A proline at the start of a helix sat in the middle of this binding site, with a tyrosine-bearing loop on one side and, further across the surface, a cluster of acidic side chains. The target was a tetratricopeptide repeat protein from Nocardiopsis, possibly a single domain of it, and the binder was a 78-residue helical miniprotein.

Target sequence: MELDGKTERELRDHPEERGEILLDAAAVLQSDGELSRALAVFQYLIEEAVDREDAQYATVGKIDVLLEQGNEAAADAELQDLWSHGPMEGPAVLLGELLEGNGRLEEALTWFDFACRVHLHGSVKHLGDVDLAYVPELVGRARVRGALGRAADEFDVLVGTNRENGPSD

Starting binder: MELIEKLKELIDEAFDEEGLSEEELEKAYEILKEAFENPDRKVQIFASHGLYVVTKRLPGGDKIAKKAYRKYLRVFFR

Folding the sequences together gives this model.
Amino acid sequence: MELDGKTERELRDHPEERGEILLDAAAVLQSDGELSRALAVFQYLIEEAVDREDAQYATVGKIDVLLEQGNEAAADAELQDLWSHGPMEGPAVLLGELLEGNGRLEEALTWFDFACRVHLHGSVKHLGDVDLAYVPELVGRARVRGALGRAADEFDVLVGTNRENGPSD
Amino acid sequence: MELIEKLKELIDEAFDEEGLSEEELEKAYEILKEAFENPDRKVQIFASHGLYVVTKRLPGGDKIAKKAYRKYLRVFFR
């Protein structure tokens, strides 16, 4: 794994933010077209991160790079592996959004439904006073269901399917 | 006035079609960055969402917006 001097200084100065620093460094490498180097950083996090959530965000990043490379078989294997080993809600939302952006709408819905199922337990009451327009798994679910031509259900109505204030807009 | 309501107003203004100028977006960014340091989980949720919205519209802000969104997700699902 090859890192620049700025990233190495950040890791020394902020060891408690190691996962975020490396995820960020990999994203910069990807943006610069250094796809093999981005993959190496994501793979390091998947294998070596202490924080399970960091490893799963790295898996999302790896899938993103693999899809950019046109390597759908490898991306699908990683998707299946994450699904089988218990995805966390945040990574699941990002995968839903990534799949949606790649036109894979039925799969995107599966990941958004998963995040809804594990976070909400069939009810929005657990959210307290949080505005439903800020609930990314519900907003993503409603958006993709709409794109698939599904009739609005109770949760879609509650969200309003209005995208003016949503993060995906 | 509650801090959360103020943050909601900043987010709404950032989405406005006539919106904030680049200078106003930079000021909003600094306000939201400072608000994210508040220990109140609800404040952090709105601050991180606001950071995402604002940084999407700043020059060179795409990387910062992705980082802000991930922080939002980490706080929201905790």
């Amino acid at each position: 794994m090859e890192l620049d001097g700025k990233t190495e200084r950040e890791l020394r100065d902020h060891p408690e933010e190691r996962g975020e620093i490396l995820l960020d460094a990999a994203a910069v490498l990807q943006s610069d077209g250094e796809l093999s180097r981005a993959l190496a950083v994501f793979q390091y996090l998947i294998e070596e991160a202490v924080d399970r959530e960091d490893a799963q965000y790295a898996t999302v990043g790896k899938i993103d790079v693999l899809l950019e490379q046109g390597n759908e078989a490898a991306a699908d294997a990683e998707l299946q592996d994450l699904w089988s080993h218990g995805p966390m809600e945040g990574p699941a939302v990002l995968l839903g959004e990534l799949l949606e952006g790649n036109g894979r709408l039925e799969e995107a819905l599966t990941w958004f439904d998963f995040a809804c199922r594990v976070h909400l337990h069939g009810s929005v009451k657990h959210l307290g006073d949080v505005d439903l327009a800020y609930v990314p798994e519900l907003v993503g679910r409603a958006r993709v269901r709409g794109a698939l031509g599904r009739a609005a259900d109770e949760f879609d109505v509650l969200v309003g399917t209005n995208r003016e204030n949503g993060p995906s807009d | 006035m509650e801090l959360i309501e103020k943050l909601k107003e900043l987010i709404d203004e950032a989405f406005d079609e006539e919106g904030l100028s680049e200078e106003e977006l930079e000021k909003a960014y600094e306000i939201l960055k400072e608000a994210f340091e508040n220990p109140d989980r609800k404040v952090q949720i709105f601050a991180s969402h606001g950071l995402y919205v604002v940084t999407k519209r700043l020059p060179g802000g795409d990387k910062i917006a992705k980082k802000a969104y991930r922080k939002y997700l980490r706080v929201f699902f905790r």

All structures and changes in binding described here were predicted, and none was measured. The binder's fourth helix made most of the starting interface, including the contacts with that proline, Pro136. Each round mutated the current lead, the best design up to that point.

## Round 1: Arg78Ile

The binder's C-terminal Arg78, which formed a salt bridge with the target's Glu53, became isoleucine. The variant was expected to bind more weakly than the starting design. Ile78 found no lasting partner, and the neighbouring Phe77 lost touch with the target's Pro136. Removing a positive charge beside an acidic patch probably accounted for the decline.

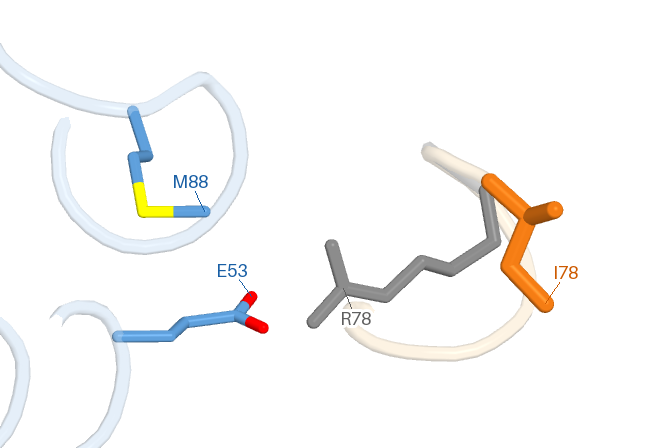
Arg78Ile near the target's Glu53 and Met88, with the old side chain in gray, the new one in orange and target residues in blue. The close-ups each come from a single predicted structure, whose polar contacts are dashed; the text counts only contacts that most of the models share.

## Round 2: Tyr52His and Phe77Tyr

Binder Tyr52 had no consistent contact at this stage, whereas Phe77 nestled among the target's Glu89, Gly90, Val93, His119, Pro136 and Glu137. The predicted effect of mutating both was strongly unfavorable. The variant could not be placed reliably on the target. An extra hydroxyl may have crowded the pocket around position 77, but the histidine could also have been responsible.

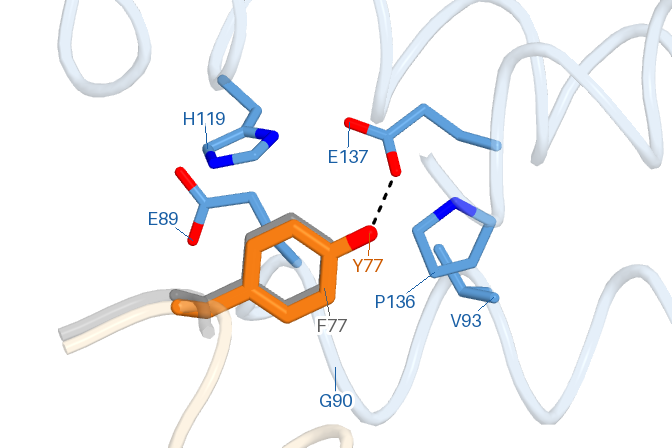
Phe77Tyr with the target's Glu89, Gly90, Val93, His119, Pro136 and Glu137.

## Round 3: Phe76Tyr

Phe76 rested against the target's His119, Val135 and Pro136. With tyrosine in its place, predicted affinity improved. The ring kept those contacts and reached Leu127 and Glu137, while the hydroxyl hydrogen-bonded to His119 and Glu137. It seems the pocket had polar partners that phenylalanine had left unused. Phe76Tyr was carried forward.

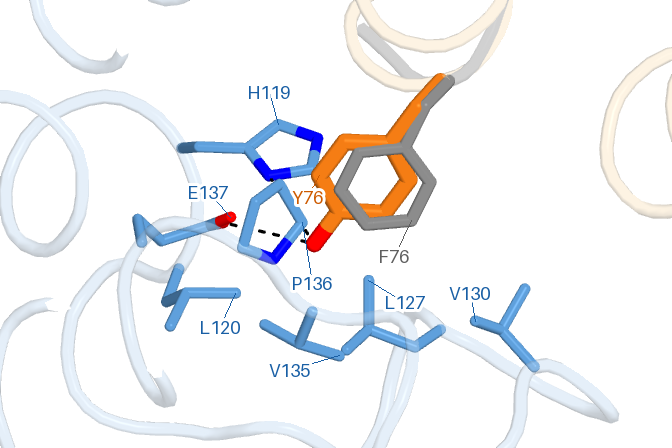
Phe76Tyr among target residues including His119, Leu127, Val135, Pro136 and Glu137.

## Round 4: Tyr69Val and Leu73Tyr

Tyr69 lay against the target's Leu94 and hydrogen-bonded to Glu97, and Leu73 sat on Gly90, Leu94 and Pro136. In modelled binding, the current lead held a large advantage over the double mutant. Val69 only grazed Leu94, Tyr73 took over the bond to Glu97, and the binder shifted on the target. Moving the bulky ring one turn along the helix may have spoiled the fit, though neither mutation was tested alone.

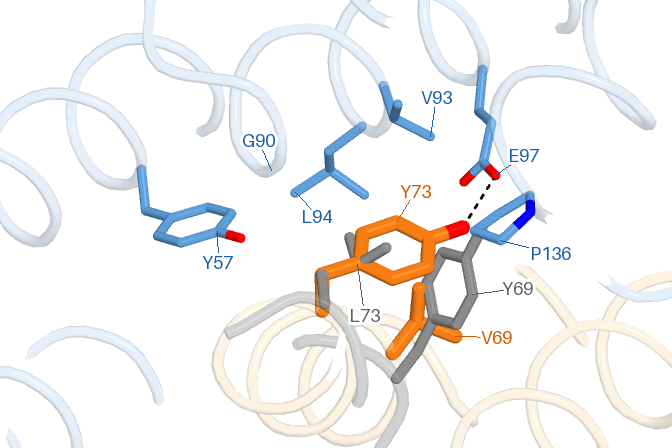
Tyr69Val and Leu73Tyr with the target's Gly90, Val93, Leu94, Glu97 and Pro136.

## Round 5: Phe15Arg

Phe15, on the binder's first helix, had touched the target's Asn165 at the start but had no stable partner in the current lead. The arginine variant outperformed that lead in predicted binding. Arg15 merely brushed the target's Tyr134 and Asn165. Elsewhere, binder Tyr52 gained contact with Gly166, while Lys67 and Arg70 lost salt bridges to Asp24. These contacts offer no clear explanation, although a positive charge may suit so acidic a target. Phe15Arg joined Phe76Tyr in the lead.

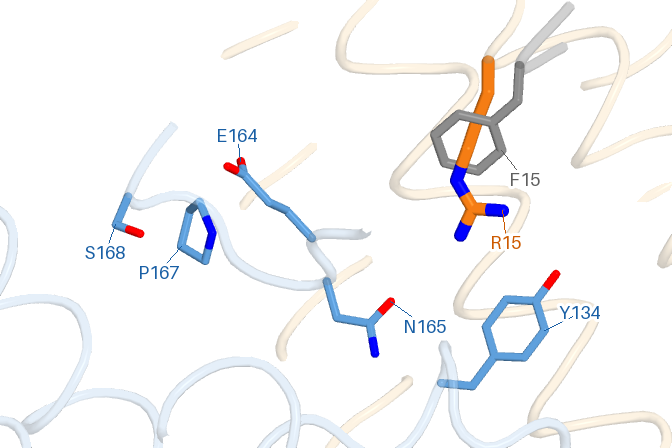
Phe15Arg near the target's Tyr134, Glu164, Asn165, Pro167 and Ser168.

## Round 6: Lys42Glu and Phe77Asn

Lys42 formed a salt bridge with the target's Asp129, and Phe77 occupied the pocket by Val93 and His119. With both mutated, the binder was expected to hold the target far more weakly. Glu42 made no regular contact, and Asn77 reached only Glu89. Charge reversal beside an aspartate and the loss of a well-packed ring were both plausible causes.

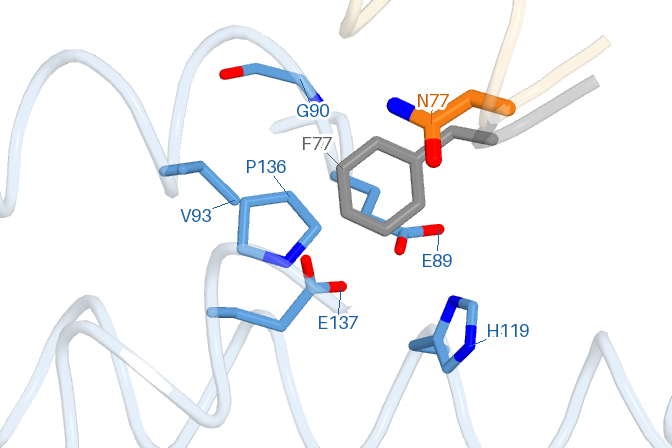
Phe77Asn with the target's Glu89, Gly90, Val93, His119, Pro136 and Glu137.

## Round 7: Lys67Met and Leu73Met

Lys67 was in only faint contact with the target's Glu20 and Asp24, while Leu73 covered Gly90, Leu94 and Pro136. The computed verdict on the two methionines was unfavorable. Met67 settled against Asp24 and Val28, and Met73 traded Gly90 for Val93. The new packing may not have repaid a lost charge at 67 or a more flexible side chain at 73.

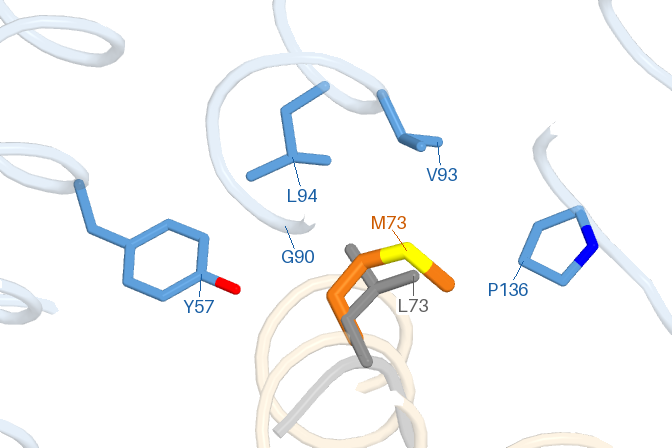
Leu73Met with the target's Tyr57, Gly90, Val93, Leu94 and Pro136.

## Round 8: Leu73Ile

Leu73, on the same Gly90, Leu94 and Pro136 patch of the target, was swapped for its isomer. Predicted affinity fell sharply. Ile73 touched the same residues, so its partners alone do not explain the drop, although binder Tyr76 lost contact with Val135 nearby. Isoleucine branches closer to the backbone and is less comfortable in a helix, which suggests that leucine's exact shape mattered.

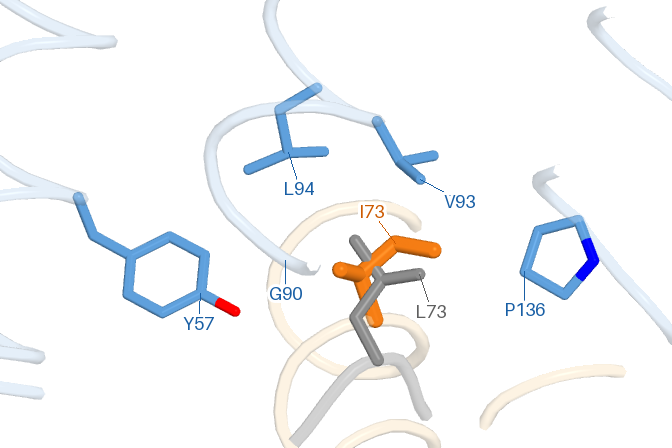
Leu73Ile with the target's Tyr57, Gly90, Val93, Leu94 and Pro136.

## Round 9: Tyr76Gln

Tyr76 hydrogen-bonded to the target's His119 and Glu137 and leaned on Leu127, Val135 and Pro136. Against the glutamine variant, the current lead came out far ahead in predicted binding. Gln76 touched just His119 and Pro136 and made neither hydrogen bond. Taken with round 3, this implied that the pocket favored a ring that both filled it and carried a polar tip to the right spot.

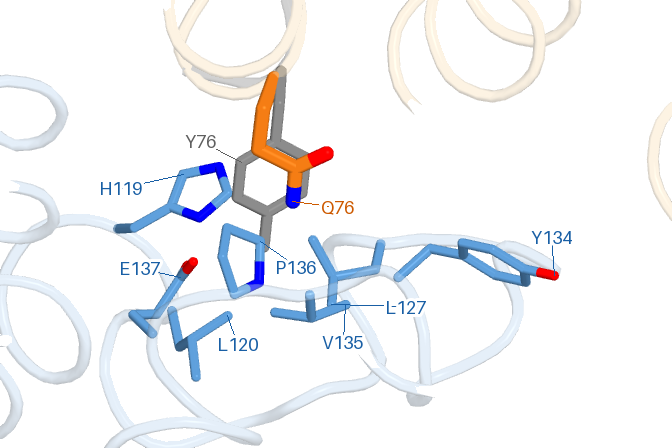
Tyr76Gln among target residues including His119, Leu127, Val135, Pro136 and Glu137.

## Round 10: Phe46Lys and Tyr52Phe

On the binder's third helix, Phe46 lay against the target's Tyr134. Tyr52 by now touched Gly166 and Pro167 and hydrogen-bonded to the Gly166 backbone. The double mutant fell far short of the current lead in modelled binding, and no trustworthy binding arrangement emerged. It had given up both an aromatic contact and a hydroxyl, and their effects could not be separated.

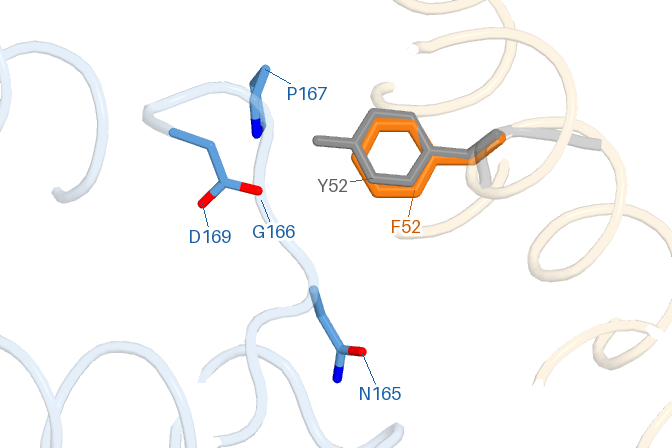
Tyr52Phe, with the variant laid onto the earlier design's pose, beside the target's Asn165, Gly166, Pro167 and Asp169.

## Round 11: Lys56Asp and Tyr72Phe

Lys56 paired with the target's Asp169, and Tyr72 touched Pro136 while hydrogen-bonding to the backbone of Tyr134. The variant was predicted to bind much less tightly. Asp56 had no lasting partner, and Phe72 kept the proline contact without the hydrogen bond. Either loss could have mattered, as could placing one aspartate near another.

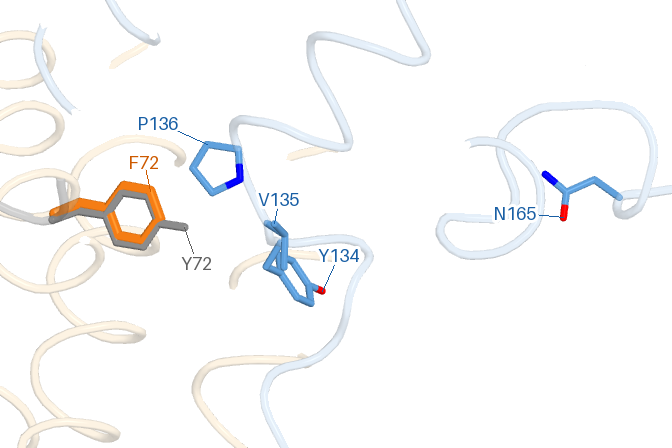
Tyr72Phe with the target's Tyr134, Val135, Pro136 and Asn165.

## Round 12: Ile45Ser

Ile45, on the third helix, only skimmed the target's Val130. The computed effect of serine there was strongly unfavorable. Ser45 lightly touched Tyr134, and binder Tyr76 lost contact with Leu127. So little direct contact hardly explains the result, and the isoleucine may instead have supported the binder's own packing behind the interface.

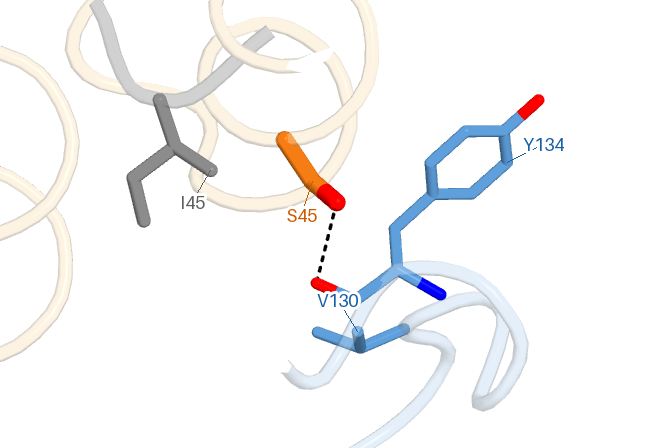
Ile45Ser near the target's Val130 and Tyr134.

## Round 13: Lys63Met and Leu73Arg

Lys63 formed a salt bridge with the target's Asp32, and Leu73 still sat over Gly90, Leu94 and Pro136. Predicted affinity dropped steeply with the two mutations, and the variant's position on the target was uncertain. A long, charged side chain on that nonpolar patch was a likely problem, though the removal of the lysine may have contributed.

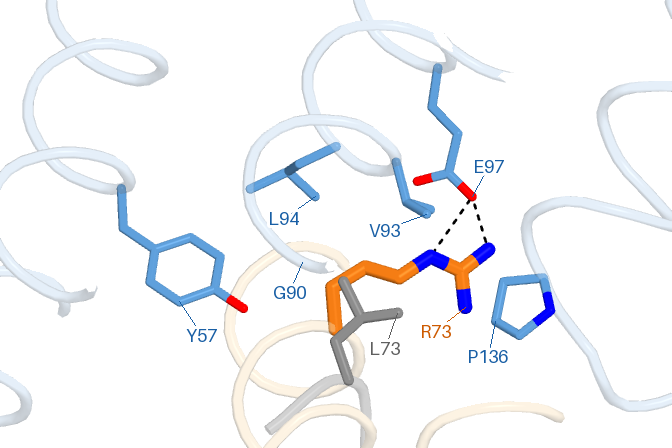
Leu73Arg with the target's Gly90, Val93, Leu94, Glu97 and Pro136.

## Round 14: Arg57Lys and Lys63Arg

Binder Arg57 had no regular contact with the target, while Lys63 paired with Asp32. In predicted binding, the advantage went to the variant. Lys57 stayed out of the interface, and Arg63 formed a salt bridge with the target's Asp24 and lay against Val28, despite coming close to the like-charged Lys6. Arginine's reach and broad, flat tip may have helped, but the gain can only be assigned to the pair. Both mutations were carried forward.

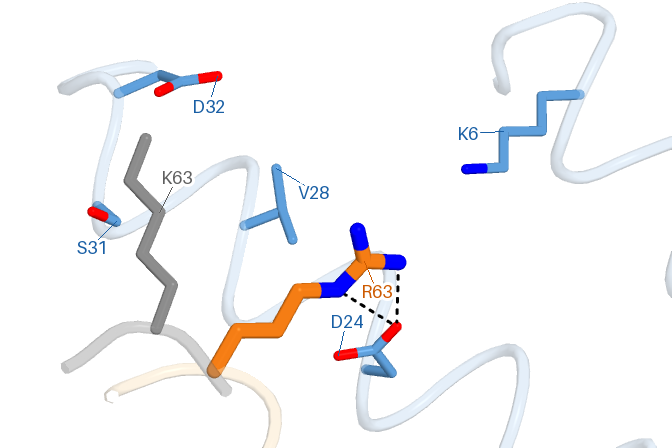
Lys63Arg with the target's Lys6, Asp24, Val28, Ser31 and Asp32.

## Round 15: Arg74Lys

Arg74 formed salt bridges with the target's Glu20, Glu53 and Asp54 and rested on Tyr57. The lysine variant underperformed the current lead in computed binding. Lys74 kept the bridges to Glu20 and Asp54 but lost the one to Glu53. Arginine spreads its charge over a wider group, which probably let it engage the whole cluster.

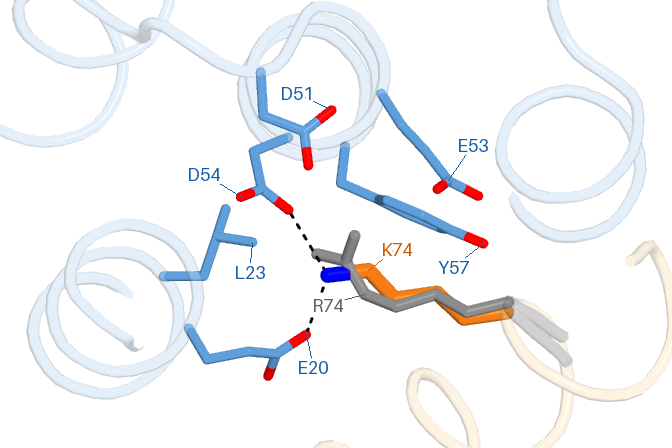
Arg74Lys among target residues including Glu20, Glu53, Asp54 and Tyr57.

## What the target wants

The best design came from round 14 and carried Phe15Arg, Arg57Lys, Lys63Arg and Phe76Tyr. It was predicted to bind far better than the starting design, with a confidently modelled interface.

Final binder: MELIEKLKELIDEARDEEGLSEEELEKAYEILKEAFENPDRKVQIFASHGLYVVTKKLPGGDRIAKKAYRKYLRVYFR

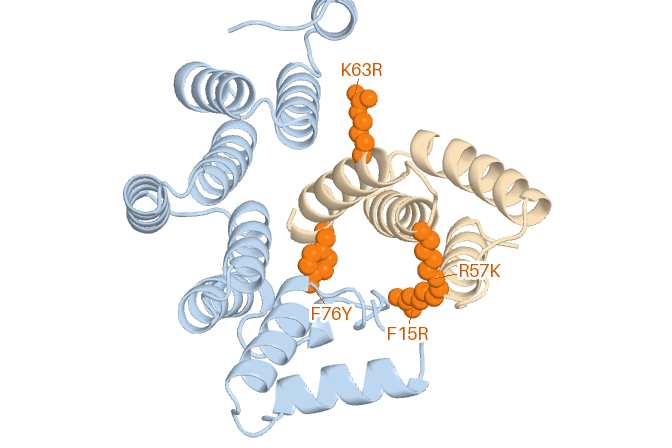
The final complex, with the target in pale blue, the binder in pale orange and the side chains that differ from the start as orange spheres.

The predictions favored a fourth helix with well-fitted nonpolar and aromatic side chains around the target's Pro136. Binder position 76 did best as tyrosine, bonding to His119 and Glu137, and position 73 as leucine, lying over Gly90 and Leu94. Tyr69, Tyr72 and Phe77 completed this face and look worth keeping, as do Phe46 and Tyr52 on the third helix, although all were changed only in pairs.

Around that core, the predictions favored positive charge facing the target's acids: arginine at binder positions 74 and 78 by the Glu53 cluster, and probably Arg70 by Glu20, Arg63 by Asp24, Lys42 by Asp129 and Lys56 by Asp169. Arginine was also preferred to phenylalanine at 15. They argued against shrinking Ile45, removing the rings at 76 or 77, putting acidic residues opposite the target's aspartates, and treating isoleucine as interchangeable with Leu73 or lysine with Arg74.